A tyrosine on a helix, flanked by aliphatic and charged side chains, is the most distinctive residue of the site considered here. The target is an arsenate reductase from Cytophagales, and the binder is a nanobody. All structures and all effects on binding described below come from computation, and none has been measured.

The target sequence is: MFELGKNEIKFLYNSTKLEDREAYAYVLTLHKHIVNELDIAKNEMTPTQFSELARRLDVSIIDLFDKKSEYFKDNIEGKDIAETDLLTILVKEKSALRTPILITEDGAKVIAYPRDTIKMDMDFNGTNGEI

The starting nanobody sequence is: EVQLVESGGGLVQPGGSLTLSCAASGSTSNIKLMAWYRQAPGKKRELVAGIYSDGYTIYADSVKGRFTISRDNAKNSVYLQMNSLRAEDTAVYYCAVILYSRQIKLHWGQGTLVTVSS

A model of the two together, with the target as the first chain:
């Protein structure tokens, strides 16, 4: 999942979430990149993959959670939960992951607003990747 | 392979209406999304509207309330009803079709020009 070339991005999203479906349509305007999709509604991720995702985002495991979700508010918020247990929850509760996420060779970024995906279309002549 | 044929573009006065059509042919099983994009001179191509195979619709903020996307699954066709047209809607409009795939693969039409001018 994280073996990507220089011009490759992975679009990690949940096709049951309306905002992710909107972001998906915007990702289609990225013509300077090869875009690989991963729909977590149809594909499973491992605890190791979630740990690597947190590392690429430069966040803790709990920050992978959609803190606005009812699942997080009802089951996670304000509780002392070990990171190994948080990873187990992410495997089981697909709606709990904060999505969509753009994953590149060098890192990852959570997309807060669907149209922000258009900011990934970069000049390959050495221009910085700005989001 | 998928082939797309757009039609319905032309010259129209501000406040006018047009209907764009796009028919998909060829290897059209498993269409995930049909969409319209537009590109004005000197601008980046932008999403206008999209419709998923389950009927869910997406609209750019600039066209909400004025444009309506629809599809005919039997004909593998998508339509864009454009009402209350403005000068800033002037662009080449592109039909796009996305198939279910691990890698996002866009199939584009050749485009149809819409000019909104008095």
């Amino acid at each position: 999942m994280f073996e990507l070339g220089k011009n490759e991005i992975k679009f990690l999203y949940n096709s049951t979430k309306l905002e992710d479906r909107e972001a998906y349509a915007y990702v289609l305007t990225l013509h300077k990149h090869i875009v690989n999709e991963l729909d977590i509604a149809k594909n499973e991720m491992t605890p190791t993959q979630f740990s690597e995702l947190a590392r690429r985002l430069d966040v803790s495991i709990i920050d992978l959670f959609d803190k606005k979700s009812e699942y997080f508010k009802d089951n996670i918020e304000g509780k002392d939960i070990a990171e190994t247990d948080l990873l187990t929850i992410l495997v089981k509760e697909k709606s709990a992951l904060r999505t969509p996420i753009l994953i590149t060779e060098d890192g990852a970024k959570v997309i807060a607003y669907p149209r922000d995906t258009i900011k990934m279309d970069m000049d390959f002549n050495g221009t910085n990747g700005e989001i | 392979e998928v082939q797309l044929v757009e039609s319905g573009g032309g010259l129209v006065q501000p406040g006018g209406s047009l209907t764009l059509s796009c028919a998909a042919s060829g290897s059209t099983s498993n269409i995930k999304l049909m969409a319209w994009y537009r590109q004005a001179p000197g601008k980046k191509r932008e999403l206008v509207a999209g419709i998923y195979s389950d009927g869910y619709t997406i609209y750019a903020d600039s066209v909400k309330g004025r444009f309506t996307i629809s599809r005919d699954n039997a004909k593998n066709s998508v339509y864009l009803q454009m009402n209350s047209l403005r000068a800033e809607d002037t662009a080449v409009y592109y039909c796009a079709v996305i198939l279910y795939s691990r890698q996002i693969k866009l199939h584009w039409g050749q485009g149809t020009l819409v000019t909104v001018s008095s």

Residues are numbered sequentially along each chain, not by an antibody scheme. Each mutant is made from, and compared with, the working design, meaning the best sequence up to that point.

The first mutant carries Y56R in CDR2. The starting design cannot be placed reliably on the target, so the tyrosine has no assignable partners. With this change, the binder is predicted to bind less strongly. Its placement also stays uncertain, leaving no contacts to explain the loss, and the change is dropped.

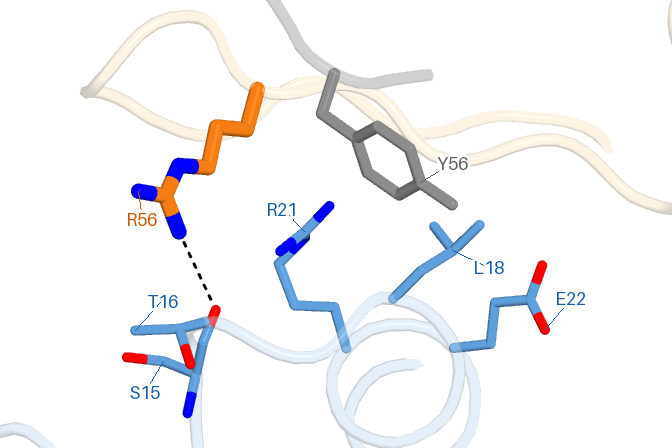
Binder change Y56R, with the old side chain in gray, the new one in orange and target residues S15, T16, L18, R21 and E22 in blue. Each close-up shows one of several predicted models, with close polar atoms joined by dashes; the text counts only contacts that most of the models share.

R102K exchanges one basic residue for another in CDR3, where the original contacts are likewise unknown. The mutant is likely on par with the working design. K102 forms a main-chain hydrogen bond with the backbone of target E37, an interaction that needs no particular side chain. Arginine is kept.

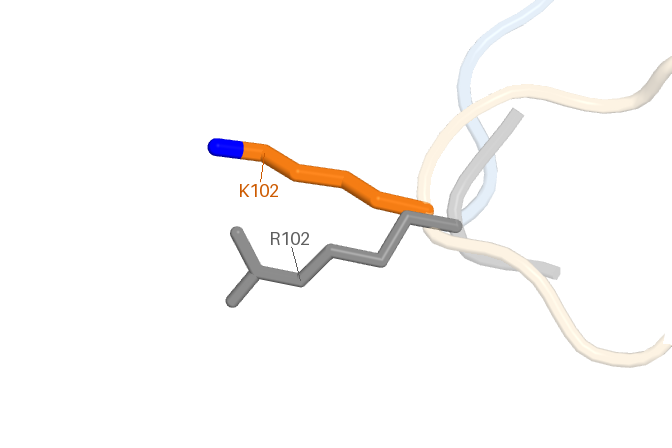
Binder change R102K, with no target residue near enough to be drawn.

Y56I replaces the CDR2 tyrosine, still without defined partners, with a branched aliphatic residue. Should the binder carry this change, its predicted affinity rises sharply. I56 lies against target R21. A compact nonpolar group plausibly suits the methylene stretch of that arginine, where a tyrosine may be too bulky and a second arginine would bring like charges together. This mutant becomes the working design.

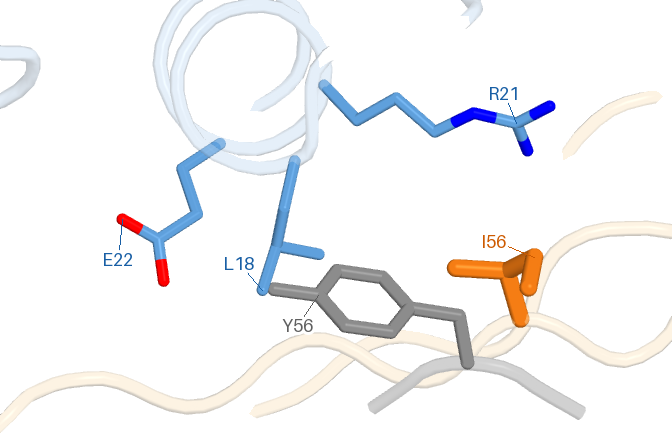
Binder change Y56I beside target L18, R21 and E22.

L106A shortens a CDR3 leucine that rests on target L28. Swap in the alanine and the nanobody ends up a much stronger binder in the prediction. A106 only grazes L28, but binder Y37 now reaches that leucine, and binder I104 gains target F11 and V27. The contact of binder Y52 with target Y24 is lost, as is a salt bridge from binder K64 to target E22. Removing bulk probably lets the neighbouring side chains settle closer to the hydrophobic surface. L106A is carried forward.

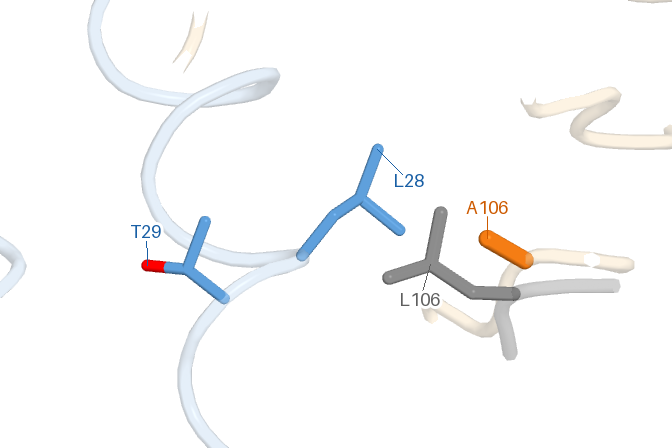
Binder change L106A beside target L28 and T29.

I104V removes one carbon from a CDR3 residue that touches target F11, Y24, V27, L28, V35, N36 and E37 and shares a backbone hydrogen bond with V35. The computed verdict is essentially unchanged binding. Valine gives up F11 but retains the other contacts and the hydrogen bond, suggesting that the extra reach adds little. The working design keeps I104.

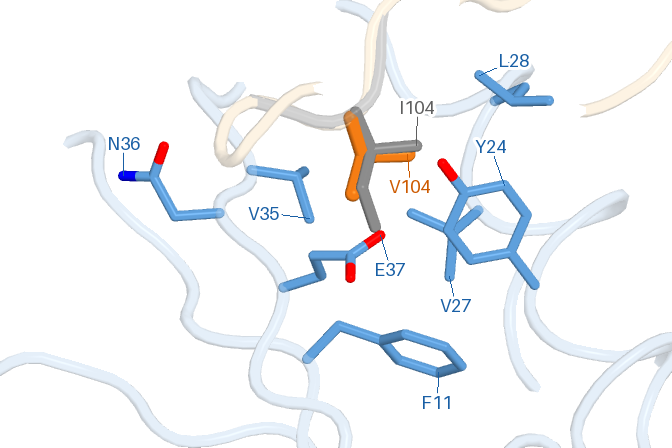
Binder change I104V among target F11, Y24, V27, L28, V35, N36 and E37.

The next mutant combines Y52W, R102H and I104V. In CDR2, Y52 leans on target R21 and hydrogen bonds to its backbone. R102 touches target N36 and pairs with the E37 backbone, while I104 sits as just described. Edited in this way, the binder is expected to bind about as strongly as before. W52 trades the hydrogen bond for contact with target Y24. H102 and V104 keep their backbone bonds but lose target N36, and V104 also loses F11. Elsewhere, binder K32 gains a hydrogen bond to target Y24, binder I58 reaches target R21, and binder Q103 leaves target I34. The changes may be individually neutral or may offset one another, and none is kept.

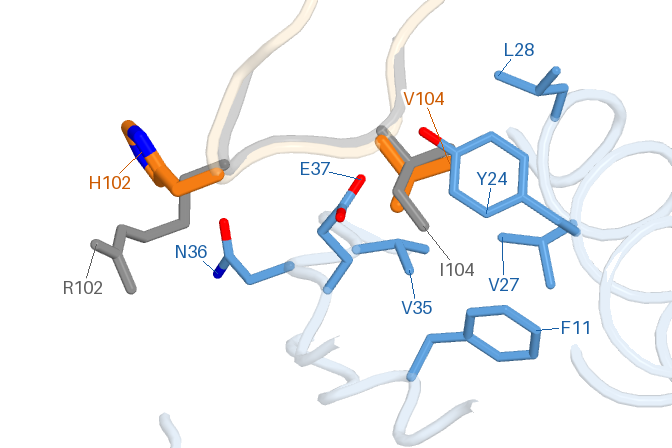
Binder changes I104V and R102H with target F11, Y24, V27, L28 and V35 to E37.

Q103N shortens a CDR3 glutamine that lies against I34 on a target strand. The result is likely a poorer binder than the working design. N103 makes only glancing contact with target I34, V35 and N36, and a new hydrogen bond from binder K32 to target Y24 evidently does not compensate. Since the amide is preserved, the missing methylene is the probable cause, and glutamine stays.

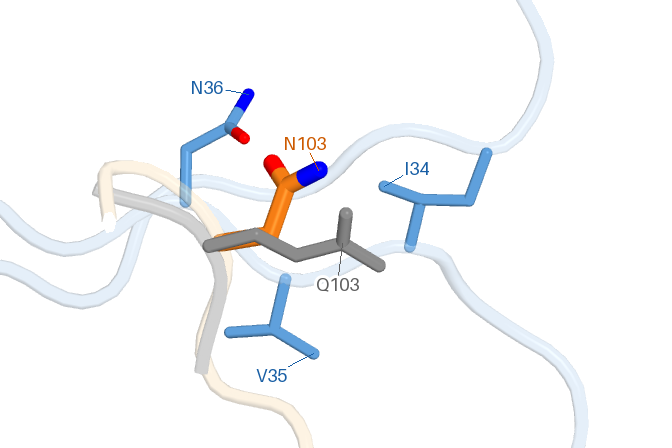
Binder change Q103N beside target I34, V35 and N36.

R102T puts a small, neutral residue in place of the arginine that meets target N36 and the backbone of E37. Should the binder carry it, the modelled affinity holds steady. Threonine loses N36 but preserves the backbone bond, which suggests that neither length nor positive charge is needed here. The change is not adopted.

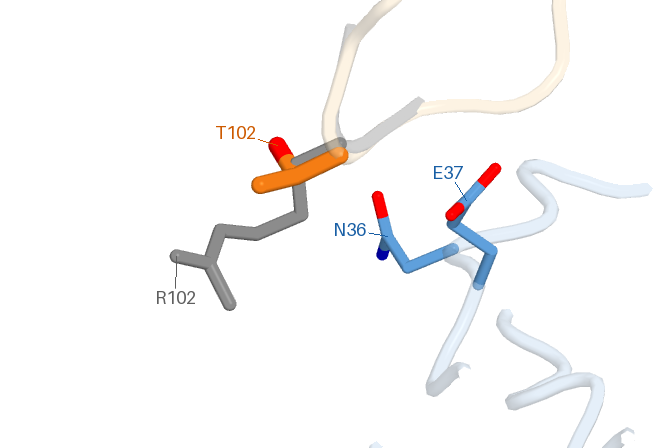
Binder change R102T beside target N36 and E37.

R102L replaces the same arginine, with the same two partners, by a hydrophobic residue. With leucine swapped in, the nanobody is predicted to bind much like the working design. The bond to target E37 again survives while the N36 contact goes, and binder Y37 no longer presses on target A25. Polarity also seems unimportant at this position, and R102 remains.

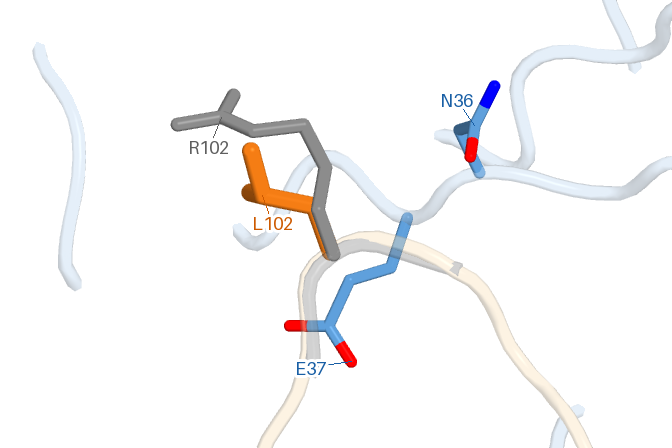
Binder change R102L beside target N36 and E37.

I58N introduces an amide at a CDR2 position where isoleucine rests against target E22. The predicted verdict is greatly reduced binding. N58 still touches E22, and binder Y37 loses its packing against target A25, a loss that was tolerated in R102L. The contacts therefore do not explain the size of the effect. One possibility is that a partly buried amide sheds water without gaining hydrogen bonds in return. The change is discarded.

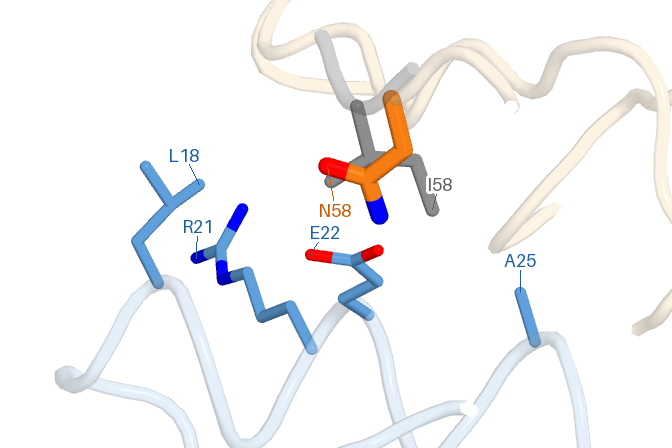
Binder change I58N with target L18, R21, E22 and A25.

Y59R, I104F and A106L are made together. Y59 in CDR2 only brushes target E22, A106 only brushes target L28, and I104 spans the target's helix and strand residues. If the binder takes all three, it is expected to bind far less strongly. R59 stays marginal and L106 rests on L28, while F104 loses target F11, N36 and the backbone bond to V35. Binder R102 also loses its bond to target E37, and binder Q103 and Y37 part from target I34 and L28, respectively. New contacts from binder K32 and Y52 to target Y24, and from binder I58 to target R21, do not make up the difference. Added bulk probably lifts CDR3 off the strand, although no single change can be blamed. None is retained.

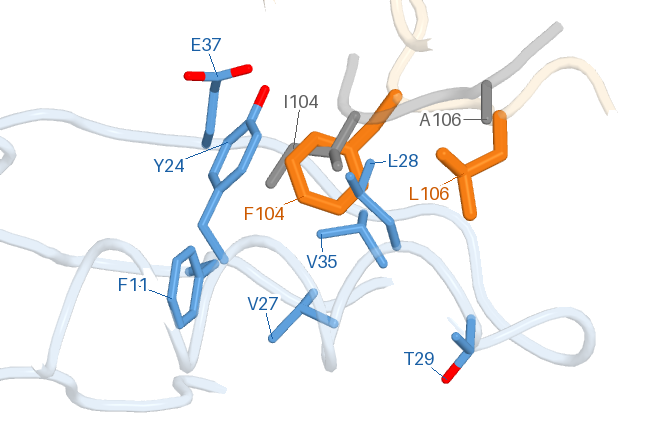
Binder changes I104F and A106L with target F11, Y24, V27, L28, T29, V35 and E37.

Another mutant joins D54A, I104Y and A106F. D54 in CDR2 forms a salt bridge with target R21, I104 holds its broad set of contacts around target V27 and V35, and A106 skims target L28. This is likely a far poorer binder than the working design. No reliable arrangement of the complex emerges, so new contacts cannot be assigned. Loss of the charge pair and crowding by two aromatic rings are both plausible causes, and the working design stands.

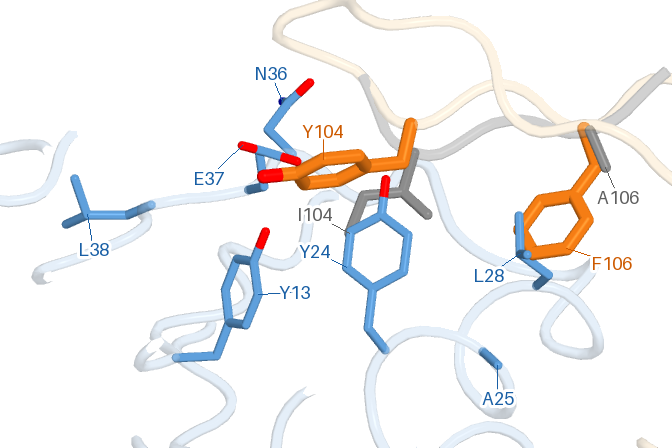
Binder changes I104Y and A106F, laid onto the working design's pose, with target Y13, Y24, A25, L28, N36, E37 and L38.

T57Y, I58V and I98S alter two loops at once. In CDR2, T57 lightly touches target L18 and I58 lies on target E22, while I98 in CDR3 contacts target Y24 and L28. Should the binder carry all three, its computed affinity rises. Y57 remains peripheral, V58 touches both R21 and E22 of the target, and S98 keeps its partners while adding a hydrogen bond to Y24. Binder Y52, A106 and W108 also settle against target Y24, L28 and T29, respectively. The new bond and a closer fit around smaller side chains may both help, but their shares cannot be separated. All three changes enter the working design.

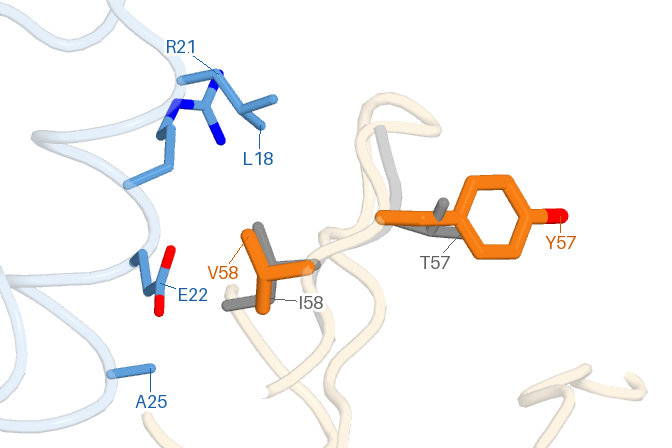
Binder changes I58V and T57Y with target L18, R21, E22 and A25.

I104V is made again in this background, where the isoleucine contacts target F11, Y24, V27, L28, V35 and E37. Swap in valine and the predicted binding ends up about the same. V104 keeps the backbone bond to V35 and every partner except F11, while binder Y37 slips off target L28. Either of these β-branched residues appears to fit, and isoleucine is kept.

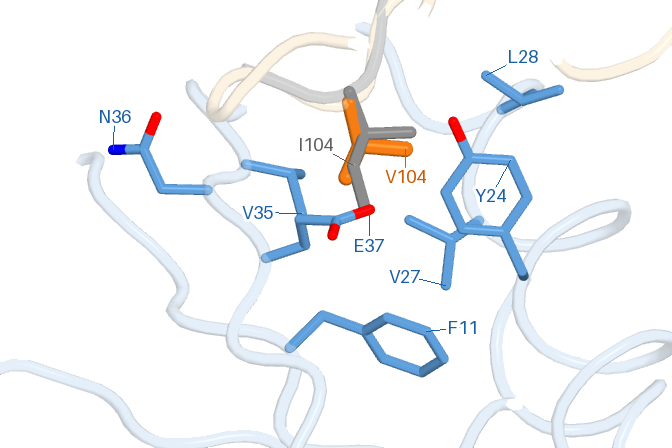
Binder change I104V with target F11, Y24, V27, L28, V35, N36 and E37.

I104W places an indole at the same position, where isoleucine has those contacts and the backbone bond to target V35. The modelled verdict is strongly reduced binding. W104 touches most of the same residues but loses both F11 and the hydrogen bond. Binder S98 and R102 also lose their packing against target Y24 and N36, respectively. Because valine gives up F11 without penalty, the likelier cause is a ring too large to let the backbones pair. The change is rejected.

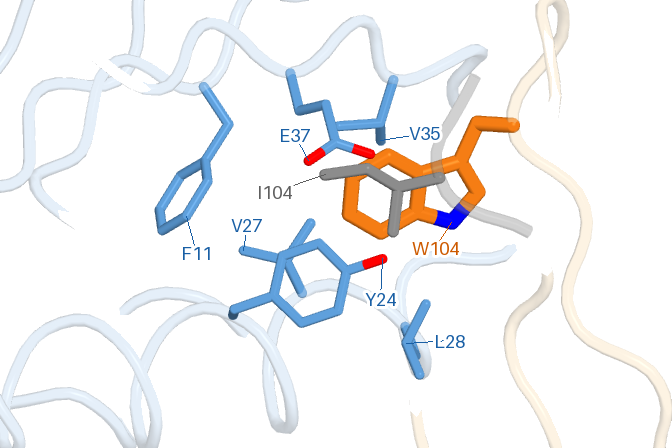
Binder change I104W among target F11, Y24, V27, L28, V35 and E37.

D54Q substitutes a neutral amide for the carboxylate that pairs with target R21. So edited, the binder is predicted to bind less strongly. Q54 finds no consistent partner on the target, which supports a useful role for the salt bridge. Aspartate is retained.

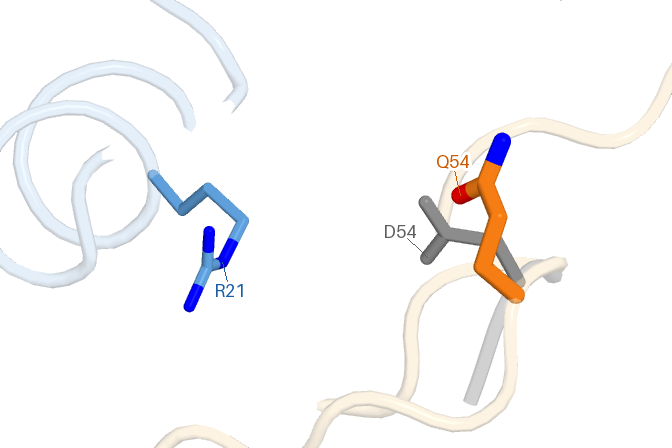
Binder change D54Q beside target R21.

R102Y replaces an arginine that now sits near the like charge of target K10, while still touching target N36 and pairing with the E37 backbone. The mutant is likely on par with the working design. Y102 keeps both interactions and adds a hydrogen bond to K10. That exchange looks favorable yet brings no clear gain, consistent with a position that acts mainly through its backbone. The change is not carried forward.

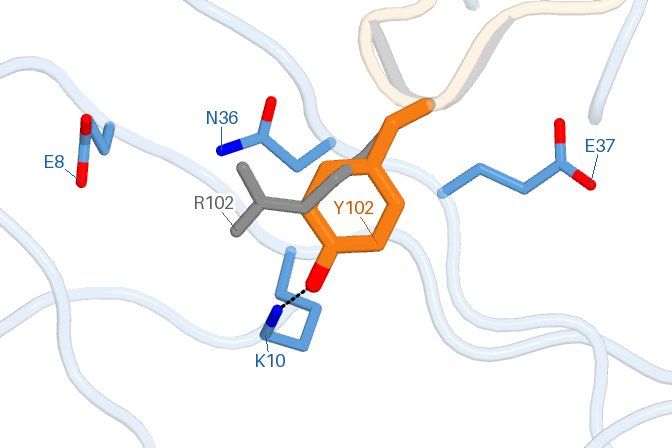
Binder change R102Y with target E8, K10, N36 and E37.

The best design overall carries Y56I, T57Y, I58V, I98S and L106A. It is predicted to bind far better than the start, and its interface is modelled with confidence.

Its sequence is: EVQLVESGGGLVQPGGSLTLSCAASGSTSNIKLMAWYRQAPGKKRELVAGIYSDGIYVYADSVKGRFTISRDNAKNSVYLQMNSLRAEDTAVYYCAVSLYSRQIKAHWGQGTLVTVSS

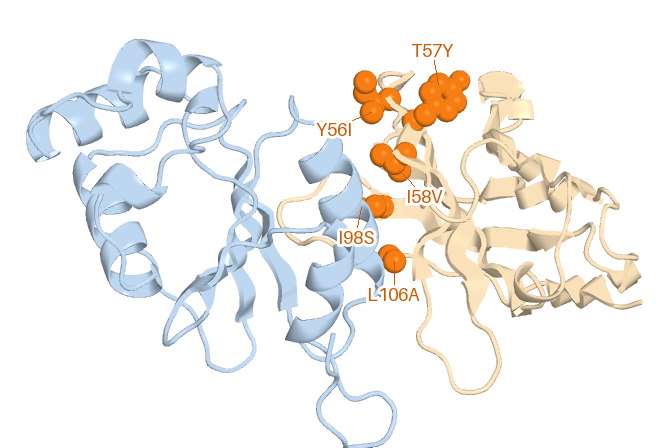
The whole final complex, with the target in pale blue, the binder in pale orange and the side chains that differ from the start as orange spheres.

The predictions favor a binder that covers the target helix from R21 to T29 while laying CDR3 along the strand from I34 to E37. Around target R21 and E22, they favor aspartate at binder position 54 and compact aliphatic residues nearby, namely isoleucine at 56 and valine or isoleucine at 58. Target Y24 is surrounded by binder K32, L33, Y52, S98 and I104, with K32 also forming a salt bridge to target E37 and a hydrogen bond to target Y13. Binder framework residues Y37, L47 and W108 extend the helix contact, although they are not varied here.

In the binder's CDR3, the predictions favor isoleucine or valine at 104, a small alanine at 106 and the reach of glutamine at 103, with backbone hydrogen bonds to target V35 and E37 intact. Position 102 accepts every side chain tried. The features to avoid, on the same computed evidence, are aromatic bulk at 104, a large residue at 106, asparagine at 58 or 103, tyrosine or arginine at 56, and loss of the negative charge at 54.